A nanobody against a cupin surface

A binder has to pay for every polar group that it strips of water, and on a surface that mixes hydrocarbon side chains with charges and exposed backbone, burying the first without stranding the others is difficult. The target here, a cupin, posed this problem at a site built from strands, loops and a short stretch of helix. The binder was a nanobody (VHH) of 117 residues.

Target sequence: MSPFIHTDQIESKTLFPGFHARMVHTDGLTIAHFRIEKGCILPLHDHPHEQVSNIIEGTLELTVGEETLACTPGTVVTIPGNTPHSAVALTDCYVIDIFRPVREDYR

Starting nanobody: QLQLVESGGGLVQAGGSMRLSCAASGSISRYLMGWHRQAPGKQRELVAAIQGRYYAYDDSVKGRFTISRDNTKNTVYLQMNSLKVEDTAVYYCARMELRGGGPEEYWGQGTQVTVSS

Co-folded model of the target and the binder:
Amino acid sequence: MSPFIHTDQIESKTLFPGFHARMVHTDGLTIAHFRIEKGCILPLHDHPHEQVSNIIEGTLELTVGEETLACTPGTVVTIPGNTPHSAVALTDCYVIDIFRPVREDYR
Amino acid sequence: QLQLVESGGGLVQAGGSMRLSCAASGSISRYLMGWHRQAPGKQRELVAAIQGRYYAYDDSVKGRFTISRDNTKNTVYLQMNSLKVEDTAVYYCARMELRGGGPEEYWGQGTQVTVSS
């Protein structure tokens, strides 16, 4: 099995309206490449997985616990497991999320 | 268990106005709350949603409908103006959450809105 995966070859899944992901799963991690439509809202939620969100394009307003920031490209957001978070896309966004352990619910 | 109860529906003439209310048995603060509608023979569709200071509207209702809330009364409202016959539907209040394998939704029983010409 090749270690080289081009995300163009991965089927996009819509996880919530306006939140479209192409995902790679390893034994320990899930990596999700999100394309997010301007104006879409991700509801408040949590999960046991630790999450790191990497803002690549656009502006995503992210709320983690009680803190909110309009995150621009280059922003890295660390979200501990079981920490409530929500998001609003202020523009179209491209975001790479990393989860540990694997998000089996995304497979 | 969260209960959502819609009220305010009924018969109205085209061009008229109506305000729907959704009383929740628990907190709505910080949750994504929404109004959906289902016309006969059609799929249920999102009409409007609210979370924090952010609002989303279906294009067919923009400029005519306004979603709002009162967190102290745990109540969500839908003000509907310039009503059209095409707005005839059962309107449902929902609290929309993400859990485990995807969206989870808590629904009211619905309130009928009938727009006559």

Residues are numbered sequentially along each chain, not by an antibody scheme. All structures and changes in binding were predicted by computation, and none was measured. The starting nanobody had no reliably predicted position on the target. Each trial made one or more substitutions in the best design so far and was compared with it.

Trial 1. R30->K/A56->N was computed to be favorable. The nanobody now took up a defined position, with its K30, in CDR1, against target L44 and its N56, in CDR2, hydrogen bonded to the backbone of target G39. An amide can pair with exposed backbone as the methyl group of alanine cannot, although this trial alone could not divide the credit. Both substitutions were carried forward.

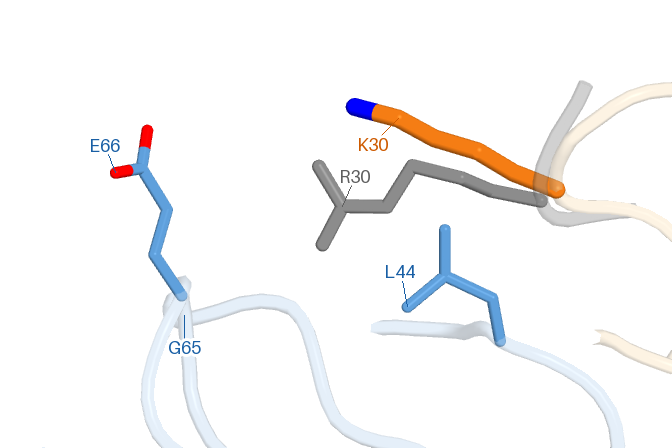
R30->K beside target L44, G65 and E66, with the old side chain in gray, the new one in orange and target residues in blue. In every panel, a dashed line is a polar contact in that particular model; the discussion ignores those that don't recur across predictions.

Trial 2. With N56->D, the modelled interaction got weaker. Binder N56 had been bonded to the backbone of target G39, whereas the variant could not be placed with confidence. Aspartate has nearly the shape of asparagine but is charged and cannot donate a hydrogen bond, so the position probably called for a neutral donor. N56 stayed.

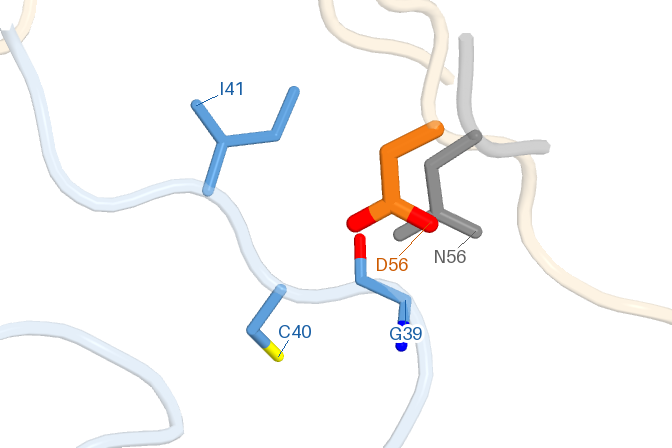
N56->D with target G39, C40 and I41.

Trial 3. L32->G/L98->A was computed to be strongly unfavorable. Binder L32, in CDR1, had rested on target F16, I41 and P43, and binder L98, in CDR3, on target F16, L42, P43 and H45. With both cut back, no dependable complex was predicted. Loss of cover over this largely hydrophobic patch was the likely cause, though the share of each leucine was unknown.

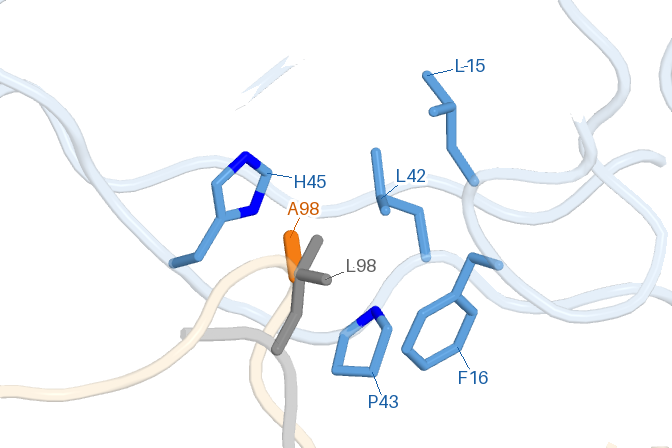
L98->A among target L15, F16, L42, P43 and H45.

Trial 4. E105->Y made the modelled interaction much stronger. The glutamate in CDR3 had found no lasting partner, but the tyrosine lay against target F16, and binder N56 also settled against target G39. An aromatic ring can shield a phenylalanine from water without the cost of burying a carboxylate, which plausibly explained the gain. This variant became the best design so far.

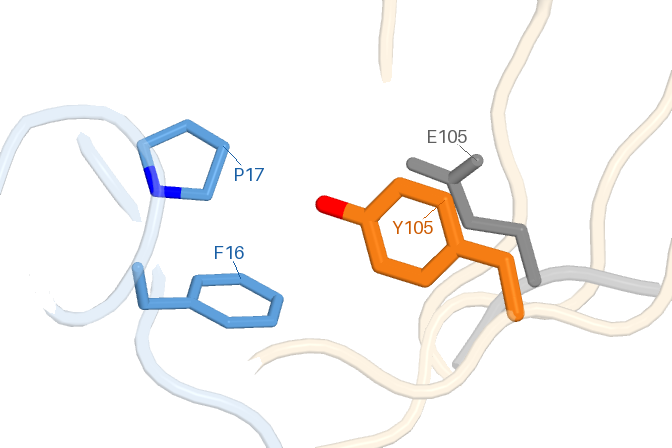
E105->Y next to target F16 and P17.

Trial 5. After L32->W/M96->W/G100->N, the modelled interaction got much weaker. Binder L32 and, in CDR3, M96 had both pressed on target F16, while binder G100 had only grazed target D105. The variant had no trustworthy placement and was dropped. Two indole rings may have overfilled the space around target F16, but the asparagine could also have contributed.

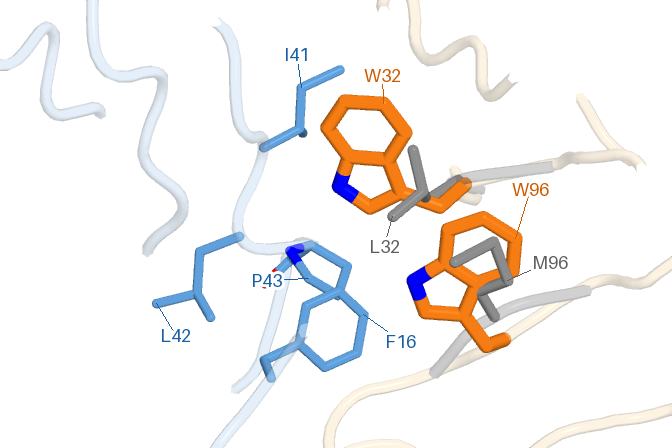
L32->W/M96->W laid onto the earlier design's pose, with target F16, I41, L42 and P43.

Trial 6. K30->R was computed to be about neutral. In the best design so far, binder K30 no longer held a steady contact, and the restored arginine reached target L44 to no clear benefit. Either long, basic side chain seemed acceptable, which suggested that N56 had supplied the gain in trial 1. K30 was retained.

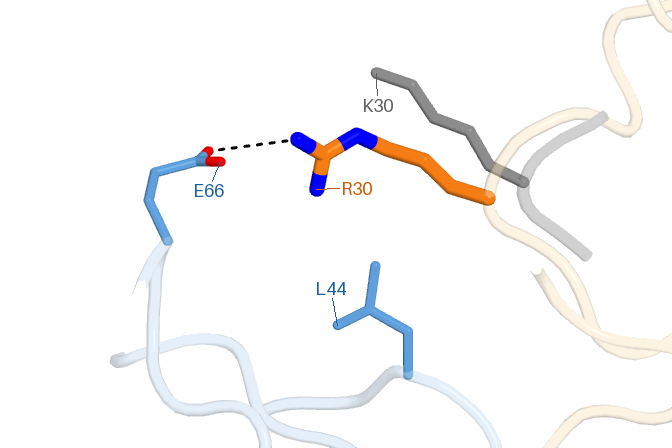
K30->R near target L44 and E66.

Trial 7. R53->K/E97->G left the modelled interaction essentially unchanged. In CDR2, binder R53 had brushed target E61, and lysine lost even that. In CDR3, position 97 only skimmed target F16 and P43, whether it was glutamate or glycine. Binder Y54 gained contact with target L90. The substituted side chains apparently contributed little, unless their effects cancelled, and neither substitution was kept.

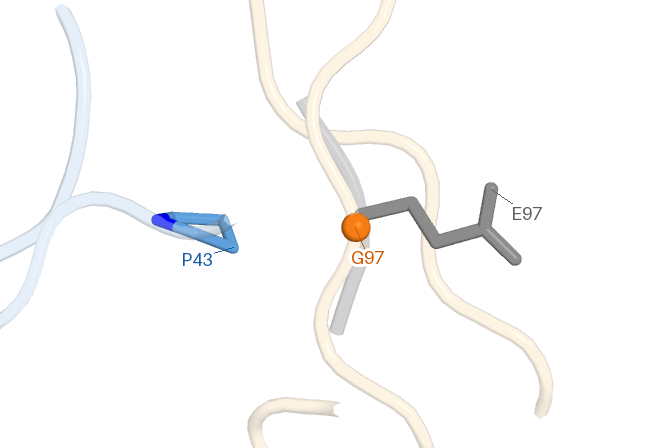
E97->G beside target P43.

Trial 8. G101->K was computed to be highly unfavorable. The backbone of this CDR3 glycine had formed a hydrogen bond to target D105. Lysine made only glancing contact there, and binder Y105 lost its hold on target F16. A positive charge near an aspartate was thus no guarantee of a salt bridge. Glycine permits backbone angles and close approaches that other residues resist, and the loop probably relied on this, so G101 stayed.

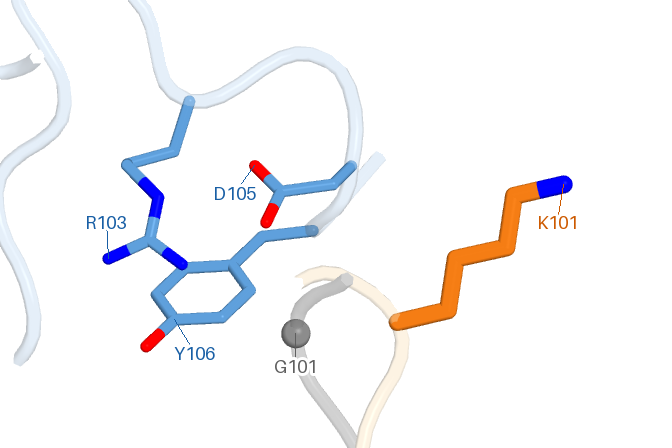
G101->K with target R103, D105 and Y106.

Trial 9. The modelled interaction got far weaker with L32->V/L98->R. The binder's leucines had both covered target F16 and P43, and without them its position became uncertain. Valine has a shorter reach than leucine, and arginine would bring a charge onto a mostly nonpolar surface. Either could have spoiled the fit, and neither was adopted.

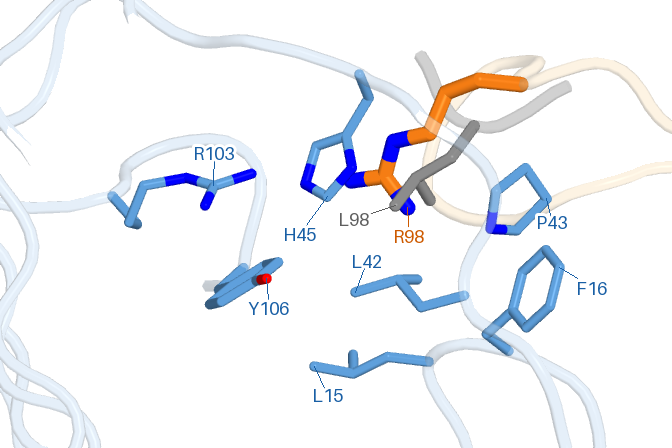
L98->R with nearby target residues, including F16, L42, P43, H45 and R103.

Trial 10. L32->I/E97->R/L98->R was computed to be very unfavorable. The packing of binder L32 and L98 and the marginal contacts of E97 gave way to a complex that could not be reliably modelled. Arginine at 98, shared with trial 9, was a reasonable suspect. However, both variants also put a beta-branched residue at 32, and this one reversed the charge at 97, so the cause remained open.

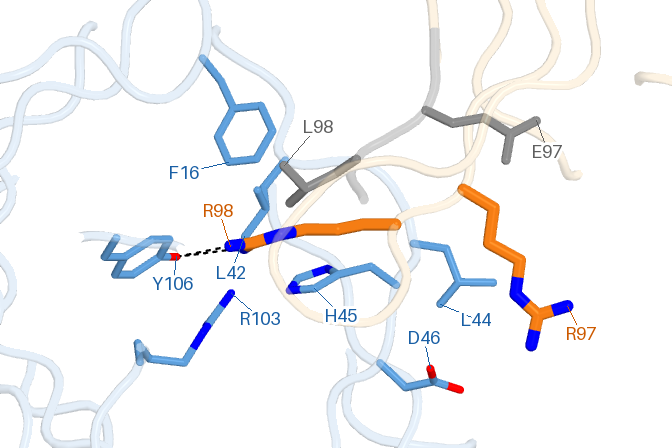
E97->R/L98->R with target residues including F16, L42, H45, D46 and R103.

Trial 11. With M96->V/P103->H, the modelled interaction became much weaker. Both original CDR3 residues had leaned on target F16, and the variant found no convincing position. Valine lacks the length and flexibility of methionine, while histidine is more polar than proline and does not restrain the backbone as proline does. One or both may have opened the enclosure around the target's ring, and the pair was discarded.

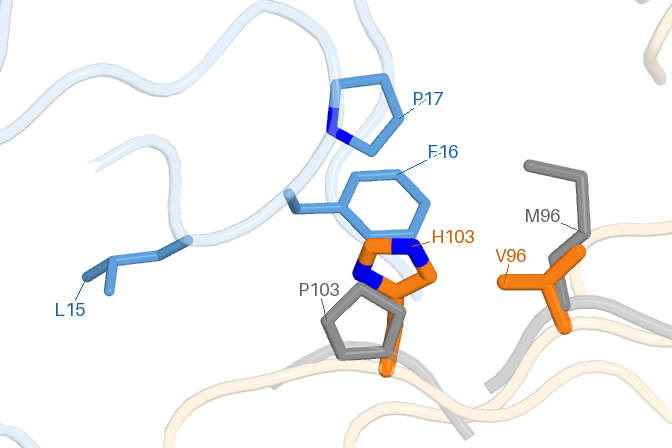
M96->V/P103->H beside target L15, F16 and P17.

Trial 12. Q51->M/G102->L/Y105->D was computed to be unfavorable. In CDR2, methionine met target I41 as glutamine had. Binder G102 had been in faint contact with target L15, whereas L102 lay against target D105, and binder framework residue L46 reached target P17. The aspartate at binder position 105, however, gave up the tyrosine's contact with target F16. In view of trial 4, that loss probably outweighed the new contacts, though it was not tested alone.

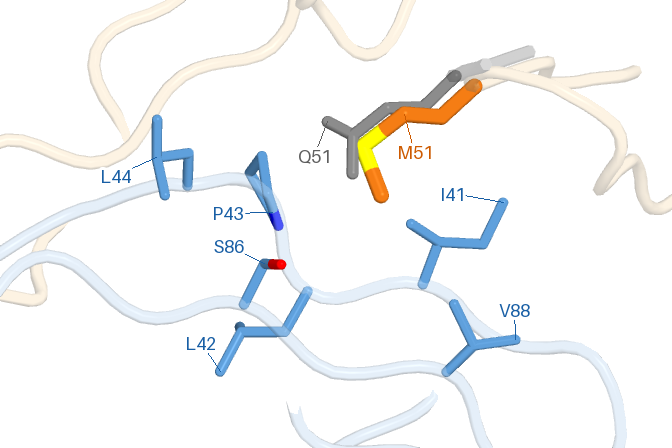
Q51->M with target residues including I41, P43, S86 and V88.

Trial 13. L32->F/G102->R made the modelled interaction far weaker. Binder L32 had fitted against target F16, I41 and P43, and binder G102 had sat at the edge of target L15, but the variant could not be docked with any certainty. Phenylalanine is hydrophobic but may have been too broad and rigid for the space, or arginine may have disturbed CDR3. The design from trial 4 remained the best so far.

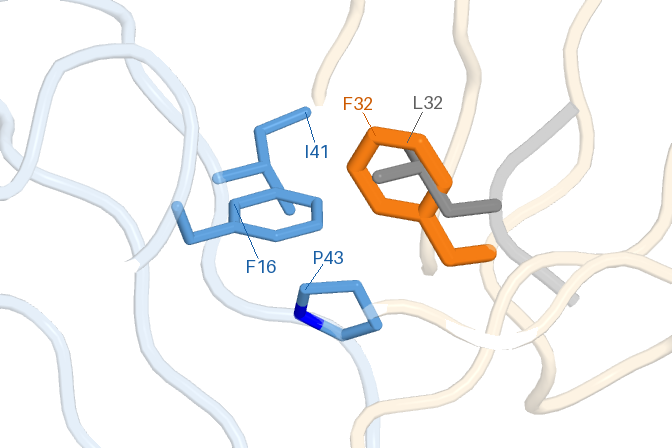
L32->F beside target F16, I41 and P43.

Trial 14. Y55->T/L98->I/G100->H was computed to be favorable. Binder I98 kept the leucine's contacts with target F16, L42, P43 and H45, as suited an aliphatic side chain of equal size. In CDR2, T55 lightly touched target G39 as well as I41, which the tyrosine had grazed, and binder H100 stayed as marginal to target D105 as glycine had been. Binder Y54 gained contact with target L90, but that had also happened in trial 7 without benefit, so the contacts did not clearly explain the gain. All three substitutions were carried forward.

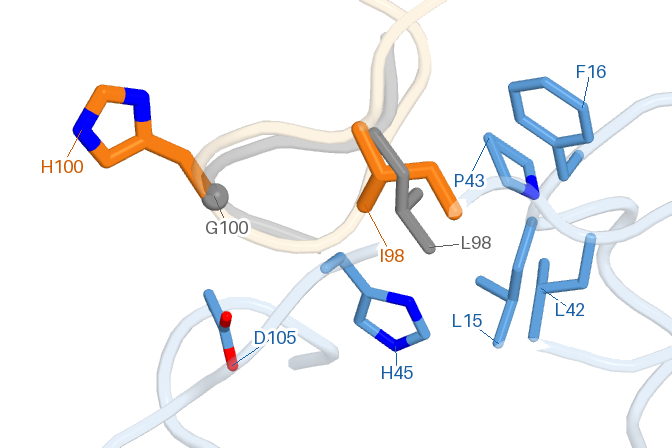
L98->I/G100->H with target L15, F16, L42, P43, H45 and D105.

Trial 15. After G101->R, the modelled interaction got weaker. The backbone hydrogen bond to target D105 disappeared, and the arginine found no stable partner. Binder Y54 traded target L90 for I41 and binder L46 met target P17, suggesting that the nanobody had shifted. As with lysine, a long basic side chain seemed unable to replace what the glycine backbone offered, and G101 was kept.

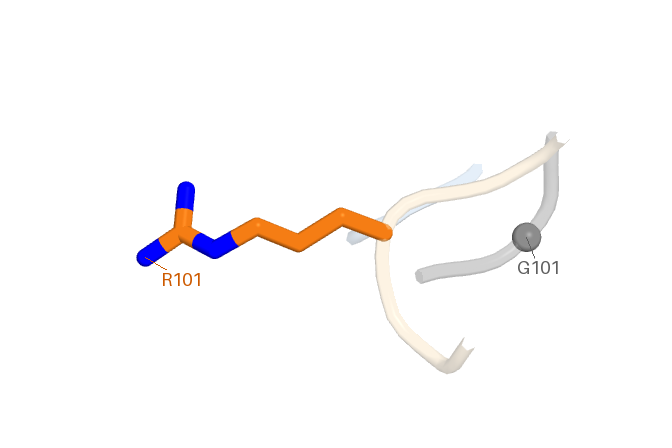
G101->R with the old binder laid onto the new pose and no target residue near enough to be drawn.

Trial 16. Y54->F was computed to be unfavorable. The CDR2 ring still lay on target E61, V88 and L90, and now on I41 too, but the hydrogen bond to E61 was gone. Because the substitution removed only a hydroxyl group, that bond was the likeliest reason for the difference. Tyrosine, which could serve both the carboxylate and its nonpolar neighbors, was retained.

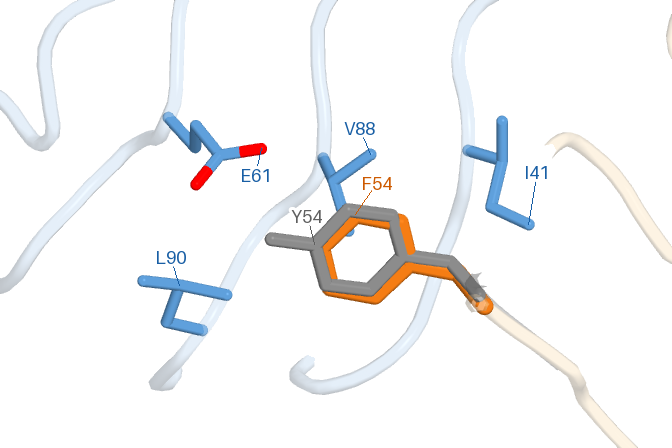
Y54->F among target I41, E61, V88 and L90.

Trial 17. The modelled interaction got much weaker with P103->I. Binder P103 had sat against target F16, and the variant had no well-defined place on the target. Since isoleucine is also nonpolar, hydrophobicity alone seemed insufficient. The compact ring of proline, or its restraint on CDR3, probably mattered, a reading that also fitted the histidine variant of trial 11.

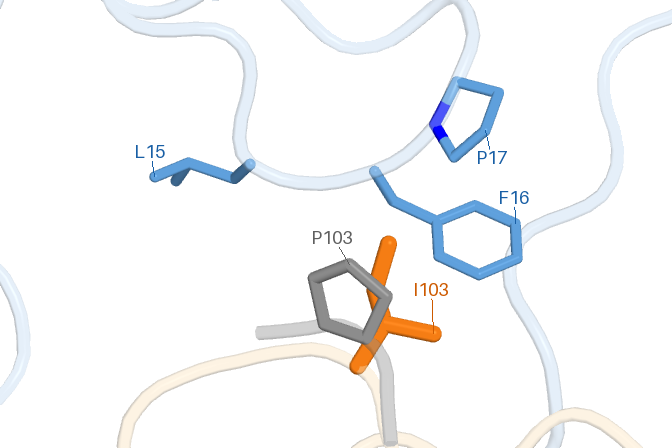
P103->I next to target L15, F16 and P17.

The best design overall was that of trial 14. It carried R30->K/Y55->T/A56->N/L98->I/G100->H/E105->Y, had a confidently predicted interface, and was computed to be far more favorable than the start.

Final nanobody: QLQLVESGGGLVQAGGSMRLSCAASGSISKYLMGWHRQAPGKQRELVAAIQGRYTNYDDSVKGRFTISRDNTKNTVYLQMNSLKVEDTAVYYCARMEIRHGGPEYYWGQGTQVTVSS

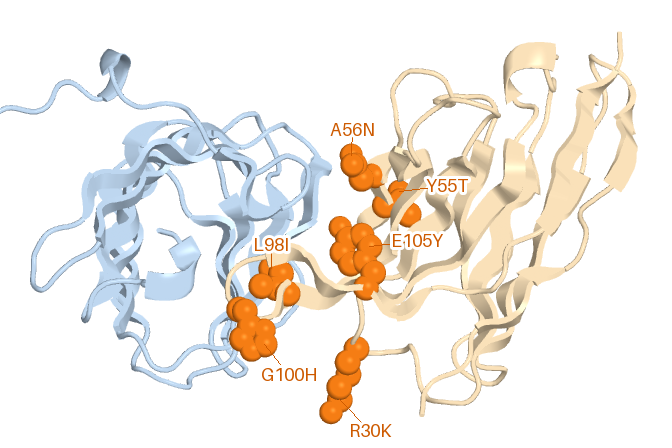
The final complex, with the target in pale blue, the binder in pale orange and the side chains that differ from the start as orange spheres.

The predictions favored, above all, a closely fitted nonpolar cover for target F16 and the neighboring I41, L42 and P43. The binder supplied it with leucine at 32, methionine at 96, isoleucine or leucine at 98, proline at 103 and tyrosine at 105, while Q51 lay against target I41. Single substitutions supported the choices at 103 and 105, whereas the evidence for 32, 96 and 98 came from combined changes.

Around that core, the predictions favored specific hydrogen bonding groups on the binder: a tyrosine hydroxyl at 54 for target E61, a neutral amide at 56 beside target G39, and a glycine backbone at 101 for target D105. Binder positions 30, 53 and 97 tolerated the conservative or size-reducing changes of trials 6 and 7, although R53 formed a salt bridge with target E61 in the final model. The changes to avoid, by these predictions, were shrinking, enlarging or charging the binder's hydrophobic core, placing an acid at 56 or 105, removing the hydroxyl at 54, and replacing G101 or P103 in CDR3.